The starting design is an antibody Fv that sits against a loop of its target, a DUF4136 domain-containing protein from a Verrucomicrobiales bacterium.

Starting design: VH: EVQLVESGGGLVQPGRSLKLSCLASGSTLSIYGMKWIRQAPGKGLEWVASISRTGNFIYYADTVKGRFTISRDNARNTLYLQMTSLRSEDTALYYCAASKSHKKYVKGDFWGPGTVVTVSS VL: EIVLTQSPTTMAASPGEKVTLNCLASSSIKYITWYQQKSGASPKLWIYGTSNLASGVPNRFSGSGSGTSYSLAISSMEAEDVATYYCLHYSVFTPATFGAGTKLELK

Target: MKTLLCALLLTATLGCQSGSARVEQLFGGPQTMAALRAPDSTLAWRTSAKFAVKEGTETKGKLADYVILNGPVPVKESISTAIAGLLKKDIYEWNMAKGCEPIPGVAIEYTKGGDKLLIFFCFECDILLTYLNSKRVGGEDFDRIHRALAIEVKKIFTNDPAIQKL

Modelled complex:
């Protein structure tokens, strides 16, 4: 509580806890941001939570804390880049109070080297959750990019009626 | 509309354990985020612990961390608070509360009448 | 960690008076939640998302604020409004925090 480093933002923007630094922390740090910016590959899944799956529906294993309904689907580079472009900007309403627990329907994994950045999206809550190598490292709202993100996700799951209604 | 009834409170000596239960009826507990809130006599509300619908998000107040464990059994429609190493400052009326999520907000919640825990040496 | 400071601690109002209760957050937040608790009863959700009235809350109540400063207002005090009011910051990502409460009494 003694030393605040953002008091003089004018000329010493490097290393300051700006909006860019908070975005990096959301995704697990600067190394993980490299996976978002320039991945070796990108995969997507349809997901849910165990309690929300209809009785009798078979799941296809787990992806971190959630169950797989379908996938993986390779994500075209153009779509992967568009999604990353939306996520890397400071579009987040930090400290937002949301009472909705996300039950994500979509997961996207950016891989670079040995790092796997897995991002879950809940379009009902407009909440994303970030996992680095299967450990949760962050979560925030994506209200401001809901529509733009839905447009790109629709391109991944073209035959999914629930996704197409987003 | 969910109804909640807490049980398991009582008079205990410091250092002992209690397990509180919160039984839900009228709706399945699985669609609610759940909380324990306590209120010492003549004092304000203190949030104690919360557990999300999936159990993937669990938080504790610093005053109880390491001593209390929140858990849920959706099949039995019951929320639990396992309390250990009880202290006199844990004396309070303990409420359970259920919150129904939608989009950005908790639009409504449901509270039980509470169960009294008295920790007295 | 977010600390909520409510003021005043106690307030008395005559019927018909305008009442304003304040909640100050230790750092900027987006939304606040308000609870009403009558003596001997469980708390009730009163205002959510800063300004939205919960079901059954009279229209004389309103909520407002942004950043660090939030308020609950009663346009015209009624005897049934006697209660303690708590503000709450809750997020799925962090522990919740209650303010200490404001006791509203009838003058």
């Amino acid at each position: 509580m003694k030393t605040l480093l953002c008091a003089l933002l004018l000329t010493a923007t490097l290393g300051c806890q700006s909006g860019s630094a908070r975005v990096e922390q959301l995704f697990g740090g600067p190394q993980t941001m490299a996976a978002l910016r320039a991945p070796d590959s990108t995969l997507a899944w349809r997901t849910s939570a165990k309690f929300a799956v209809k009785e009798g529906t078979e799941t296809k294993g787990k992806l971190a804390d959630y169950v797989i309904l379908n996938g993986p689907v390779p994500v075209k580079e153009s779509i992967s880049t568009a999604i990353a472009g939306l996520l890397k900007k400071d579009i987040y309403e930090w400290n937002m109070a949301k009472g909705c627990e996300p039950i994500p329907g979509v997961a996207i994994e950016y891989t670079k080297g040995g790092d796997k950045l897995l991002i879950f999206f809940c379009f009902e809550c407009d909440i994303l959750l970030t996992y680095l190598n299967s450990k949760r490292v962050g979560g925030e709202d994506f209200d401001r990019i809901h529509r733009a993100l839905a447009i790109e996700v629709k391109k991944i799951f073209t035959n999914d009626p629930a996704i197409q209604k987003l | 509309e969910v109804q909640l009834v807490e049980s398991g409170g009582g008079l205990v000596q410091p250092g002992r354990s209690l397990k509180l239960s919160c039984l839900a009826s009228g709706s399945t507990l699985s669609i609610y985020g759940m909380k324990w809130i306590r209120q010492a006599p003549g004092k304000g509300l203190e949030w104690v612990a919360s557990i999300s619908r999936t159990g993937n998000f669990i938080y504790y107040a610093d005053t109880v961390k390491g001593r209390f464990t929140i858990s849920r059994d959706n099949a039995r429609n019951t929320l639990y608070l396992q309390m250990t190493s009880l202290r006199s400052e844990d004396t309070a009326l303990y409420y359970c509360a259920a919150s129904k999520s939608h989009k950005k907000y908790v639009k409504g919640d449901f509270w039980g009448p509470g169960t009294v825990v008295t920790v007295s040496s | 960690e977010i600390v909520l400071t409510q003021s005043p601690t106690t307030m008395a109002a005559s019927p018909g008076e305008k009442v304003t209760l304040n909640c100050l957050a230790s750092s900027s937040i987006k939304y606040i939640t308000w609870y009403q608790q009558k003596s001997g009863a469980s708390p009730k959700l009163w205002i959510y998302g800063t300004s939205n009235l919960a079901s059954g809350v009279p229209n004389r109540f309103s909520g407002s604020g942004s950043g660090t400063s939030y308020s609950l207002a009663i346009s015209s005090m009624e005897a049934e409004d006697v209660a303690t009011y708590y503000c709450l910051h809750y997020s799925v990502f962090t522990p919740a925090t209650f303010g200490a409460g404001t006791k509203l009494e009838l003058k």

Structures and outcomes alike come from computational prediction, not measurement. Binder residues carry H: (heavy chain) or L: (light chain), target residues have no prefix, and numbering is sequential along each chain.

CDR-H2 surrounds target Glu101: H:Ser52 and H:Thr54 hydrogen-bond to it, H:Arg53 forms a salt bridge, and H:Phe57 lies against it and against Pro102, Leu129 and Arg136. CDR-H3 meets Lys98 through Cys100. In CDR-L3, L:Phe93 covers Ile127, Gly139 and Glu140. Each mutant is built on and compared with the working design, the best so far.

## Mutant 1: H:Arg53 and H:Phe57

With H:p.Arg53His and H:p.Phe57Val, predicted target binding is greatly diminished. The arginine pairs with Glu101 and touches Phe51 and Ile103, while the phenylalanine spans Pro102 and Leu129. Shorter side chains may leave this surface poorly covered, but the mutant cannot be placed reliably, so its contacts are unknown. Neither edit is kept.

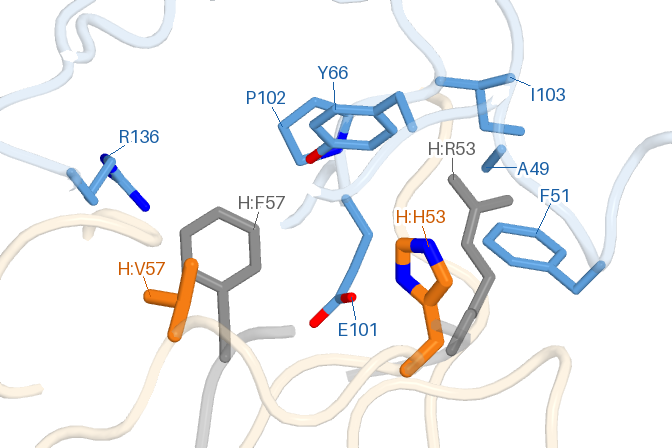
H:p.Arg53His and H:p.Phe57Val near Phe51, Glu101 and Pro102, with old side chains gray, new ones orange and target residues blue. Here and below, any dashes link polar atoms that lie close in one sampled model; the text follows the consensus of the predictions, so the two can differ.

## Mutant 2: H:Asn56 and L:Val92

Together, H:p.Asn56Leu and L:p.Val92Ile are predicted to leave the binder holding the target more tightly. Leucine retains asparagine's contact with Asp65 and its backbone hydrogen bond to Arg136, and also reaches Tyr66. Isoleucine keeps the backbone bond to Lys98 and the Glu101 contact but leaves Pro102. Elsewhere, H:Lys104 gains a salt bridge to Asp126. Nonpolar packing against the tyrosine ring plausibly helps, although neither edit is tested alone. Both enter the working design.

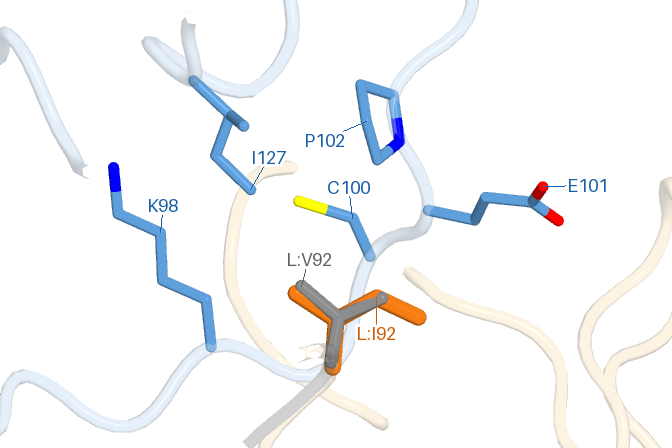
L:p.Val92Ile beside target Lys98, Glu101 and Pro102.

## Mutant 3: H:Gly55

In the modelled complex, H:p.Gly55Glu is an affinity-enhancing change. Neither residue makes lasting contact with the target from this CDR-H2 position. Elsewhere, L:His89 gains contact with Ala97 and H:Arg53 loses Ile103, shifts that do not clearly explain the improvement. The edit is carried forward.

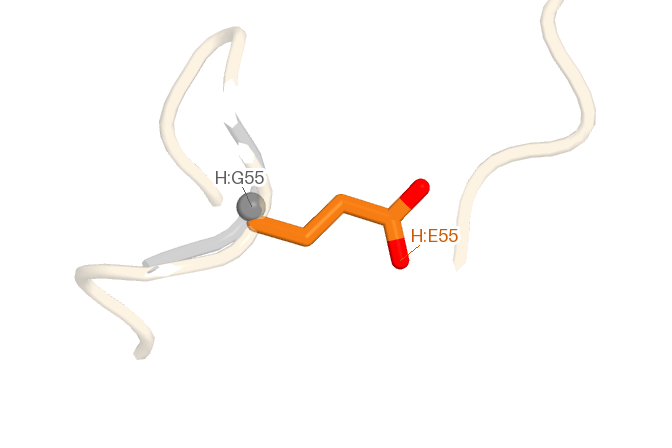
H:p.Gly55Glu, with no target residue near enough to show.

## Mutant 4: H:Phe57 and L:Tyr31

With H:p.Phe57Val and L:p.Tyr31Trp, computed binding is sharply diminished. In the working design, H:Phe57 covers the patch around Pro102, and L:Tyr31 in CDR-L1 rests on Met96 and Ala97. No trustworthy arrangement emerges for the mutant. Suspicion falls on the valine, shared with mutant 1, but the bulkier tryptophan could also contribute. Both edits are dropped.

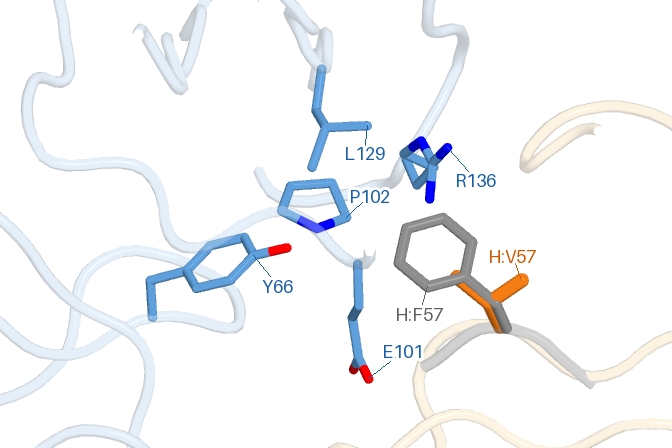
H:p.Phe57Val facing target Glu101, Pro102, Leu129 and Arg136.

## Mutant 5: H:Lys103

H:p.Lys103Leu is expected to leave the binder attached less tightly. This CDR-H3 lysine only grazes Cys100 and Cys125, and leucine grazes Cys100 alone. Such faint contacts explain little, though a positive side chain may suit the neighbourhood of acidic Glu124 better than a hydrophobic one. Lysine stays.

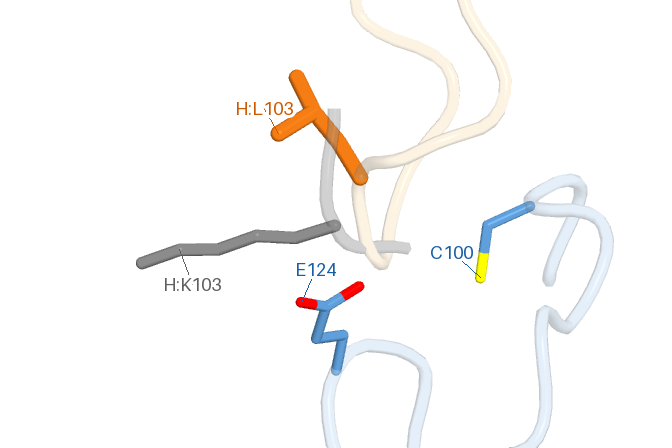
H:p.Lys103Leu near target Cys100 and Glu124.

## Mutant 6: L:Ser27

For the predicted complex, L:p.Ser27Thr is roughly affinity-neutral. Either residue just brushes Asn95 from CDR-L1. Threonine keeps the hydroxyl and adds a methyl group, which apparently finds little to do at this edge of the interface. The working design is unchanged.

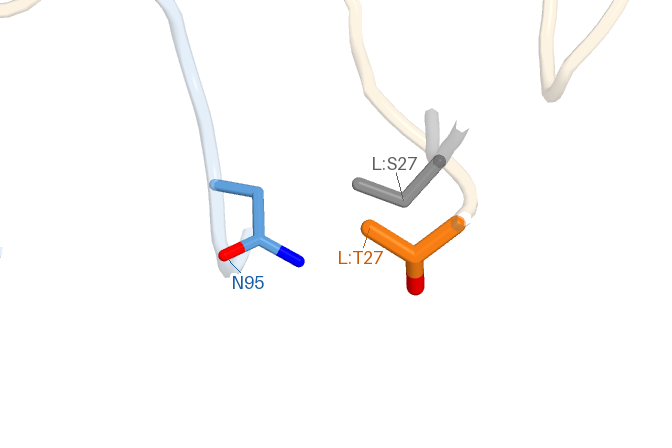
L:p.Ser27Thr next to target Asn95.

## Mutant 7: H:Thr54

With H:p.Thr54Tyr, modelled binding is greatly diminished. Threonine touches Phe51 and hydrogen-bonds to Glu101 through both backbone and side chain. Tyrosine adds contact with Ile103 but gives up the side-chain bond. Meanwhile, H:Arg53 loses its salt bridge to Glu101 and its bond to that residue's backbone, and H:Ser101 parts from Cys100. The likely problem is size: a large ring seems to disturb the close fit around the glutamate. The edit is discarded.

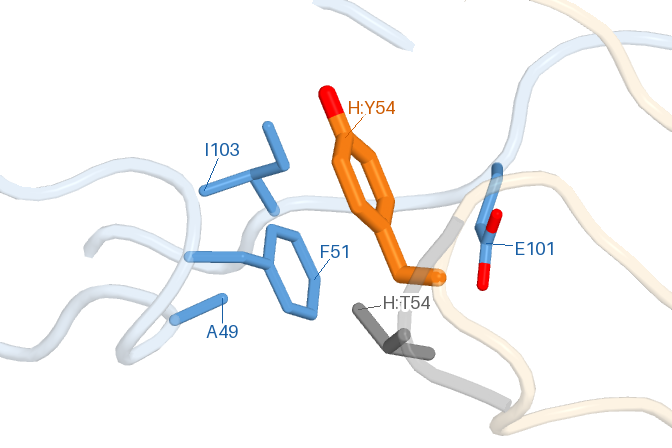
H:p.Thr54Tyr among target Phe51, Glu101 and Ile103.

## Mutant 8: H:Lys104 and L:Ile29

By prediction, H:p.Lys104Arg with L:p.Ile29Asn leaves the target bound about as tightly. Arginine reproduces lysine's salt bridges to Asp126 and Asp143, its backbone bond to Gly99 and its contact with the similarly charged Lys98. Either cation appears to serve. In CDR-L1, asparagine skims Asn95 and Ala97 as isoleucine does. Neither edit is adopted.

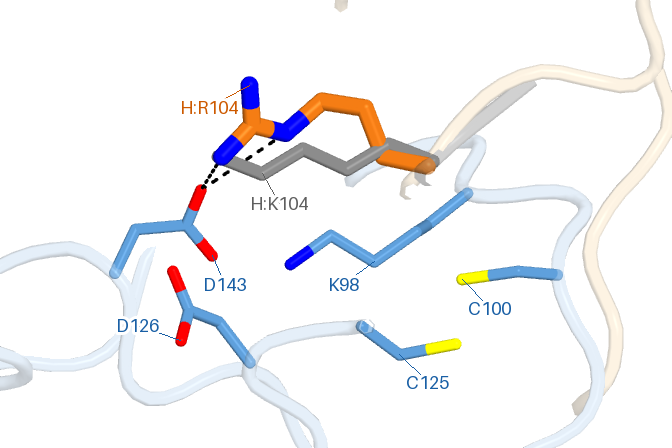
H:p.Lys104Arg with target Lys98, Asp126 and Asp143.

## Mutant 9: H:Phe57 and L:Tyr90

In the computed complex, H:p.Phe57Tyr with L:p.Tyr90Gly is strongly affinity-reducing. The new tyrosine hydrogen-bonds to Tyr66 but loses phenylalanine's packing against Pro102 and Leu129. In CDR-L3, glycine removes the ring that rests on Gly99 and only brushes Ala97. The added hydrogen bond seems a poor trade for the lost packing, although the cost cannot be divided between the edits. Both are set aside.

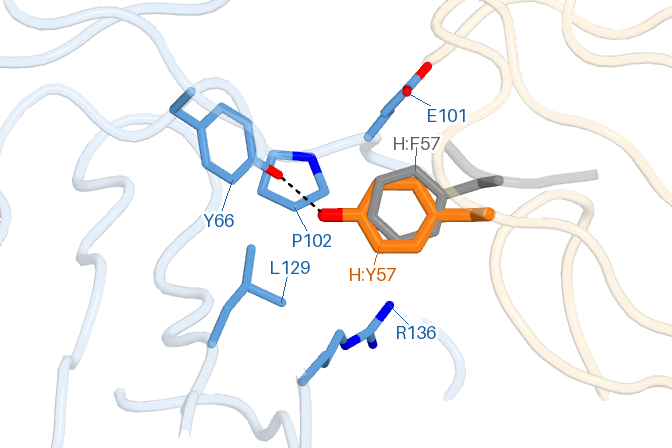
H:p.Phe57Tyr near target Tyr66, Pro102 and Leu129.

## Mutant 10: H:Lys103

With H:p.Lys103Arg, predicted binding is essentially preserved. Arginine keeps lysine's glancing contacts with Cys100 and Cys125 and just reaches Glu124. Read alongside the leucine in mutant 5, this suggests a preference for positive charge, or at least polarity. The working design retains lysine.

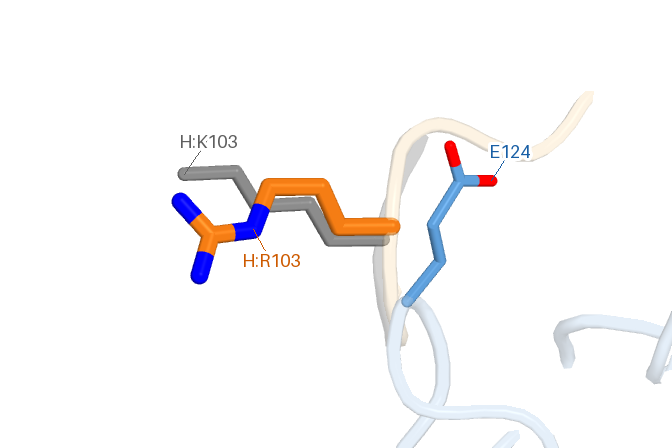
H:p.Lys103Arg beside target Glu124.

## Mutant 11: H:Arg53 and H:Thr54

H:p.Arg53Thr and H:p.Thr54Asp are expected to leave binding about as tight as before. Both positions still touch Phe51. H:Thr53 replaces the salt bridge to Glu101 with a hydrogen bond, while H:Asp54 loses threonine's bonds and puts a negative charge near that glutamate. The hydrogen bonds from H:Ser52 to Glu101 and from H:Lys104 to Gly99 also disappear. These losses make the even outcome hard to explain, but they suggest that the salt bridge is dispensable. Neither edit is kept.

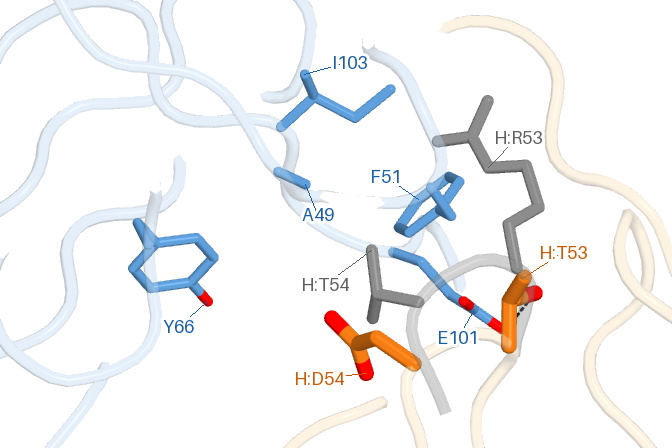
H:p.Arg53Thr and H:p.Thr54Asp around target Phe51 and Glu101.

## Mutant 12: H:Thr54 and H:Gly108

For the modelled complex, H:p.Thr54Ser with H:p.Gly108Ile is affinity-enhancing. Serine no longer packs against Glu101, but preserves threonine's hydrogen bonds to it and the Phe51 contact. Position H:108 in CDR-H3 has no persistent target contact before or after.

Elsewhere in that loop, H:His102 gains backbone-to-backbone bonds with Gly99 and Cys100, and H:Val106 reaches Ala97. In CDR-H2, H:Arg53 loses its salt bridge. Replacing a flexible glycine may settle CDR-H3, or the smaller serine may ease the fit, and this mutant cannot separate the two. Both edits join the working design.

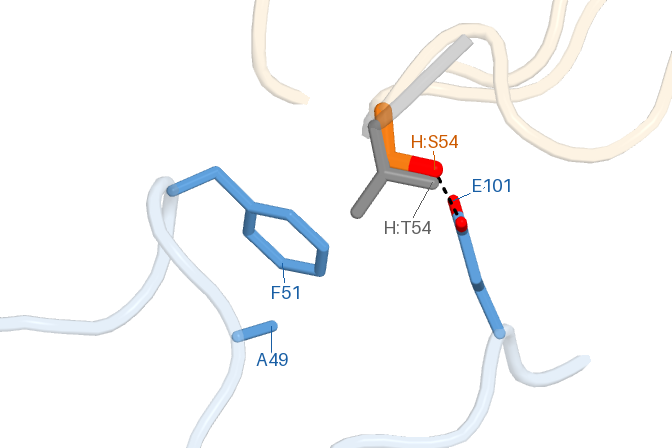
H:p.Thr54Ser near target Ala49, Phe51 and Glu101.

## Mutant 13: H:Phe57 and L:Phe93

With H:p.Phe57Gly and L:p.Phe93Trp, computed binding is severely diminished. Glycine maintains none of the ring's contacts. Tryptophan keeps Leu129 and Gly139 and reaches Arg136, but gives up Ile127 and Glu140. H:Leu56 also loses its backbone bond to Arg136. A larger ring on the light chain apparently cannot replace the one removed from the heavy chain. Neither edit is retained.

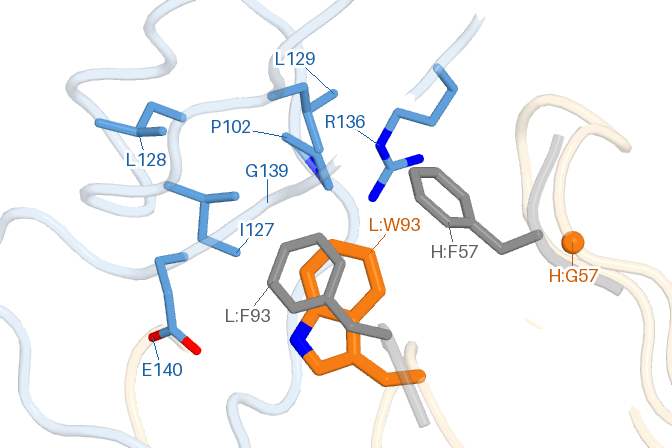
L:p.Phe93Trp and H:p.Phe57Gly by target Pro102, Ile127, Leu129 and Arg136.

## Mutant 14: H:Ile31 and H:Leu56

H:p.Ile31Lys and H:p.Leu56Arg are predicted to leave the target held far less tightly. Position H:31 in CDR-H1 makes no stable contact with either side chain. Arginine forms a salt bridge to Asp65 and a hydrogen bond to its backbone, but loses leucine's Tyr66 packing and backbone bond to Arg136. Those may be the more valuable contacts, though an indirect effect of the lysine remains possible. Both edits are dropped.

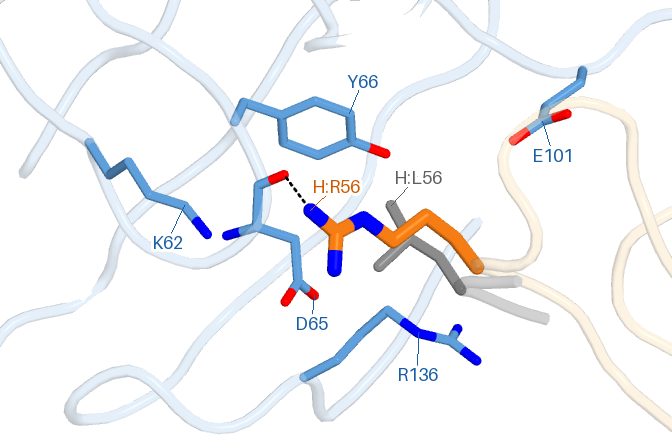
H:p.Leu56Arg near target Asp65, Tyr66 and Arg136.

## The resulting design

The best design overall is mutant 12, predicted to bind far better than the start. It carries H:p.Thr54Ser, H:p.Gly55Glu, H:p.Asn56Leu, H:p.Gly108Ile and L:p.Val92Ile.

Final design: VH: EVQLVESGGGLVQPGRSLKLSCLASGSTLSIYGMKWIRQAPGKGLEWVASISRSELFIYYADTVKGRFTISRDNARNTLYLQMTSLRSEDTALYYCAASKSHKKYVKIDFWGPGTVVTVSS VL: EIVLTQSPTTMAASPGEKVTLNCLASSSIKYITWYQQKSGASPKLWIYGTSNLASGVPNRFSGSGSGTSYSLAISSMEAEDVATYYCLHYSIFTPATFGAGTKLELK

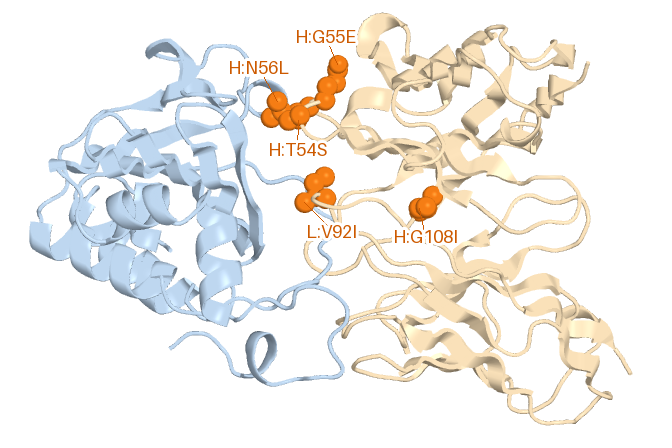
The whole final complex, with the target pale blue, the binder pale orange and the altered side chains as orange spheres.

## What the target wants

The predictions favor a compact, hydrogen-bonding CDR-H2 around Glu101, with H:Ser52 and a small residue such as serine at H:54. The H:Arg53 salt bridge appears optional. The favored designs also place leucine at H:56 against Tyr66, and phenylalanines at H:57 and L:93 over the nonpolar patch of Pro102, Ile127 and Leu129. Every mutant replacing H:Phe57 fares far worse, although each carries another edit.

Along the target loop, the best model pairs the H:His102 backbone with Gly99 and Cys100, rests L:Ile92 on Glu101 and matches L:Lys30 with Glu93. Lysine or arginine is preferred to leucine at H:103, and glutamate to glycine at H:55, despite little or no direct contact. The predictions argue against bulk at H:54 and, less certainly, against trading the packing at H:56, H:57 or L:90 for new polar contacts.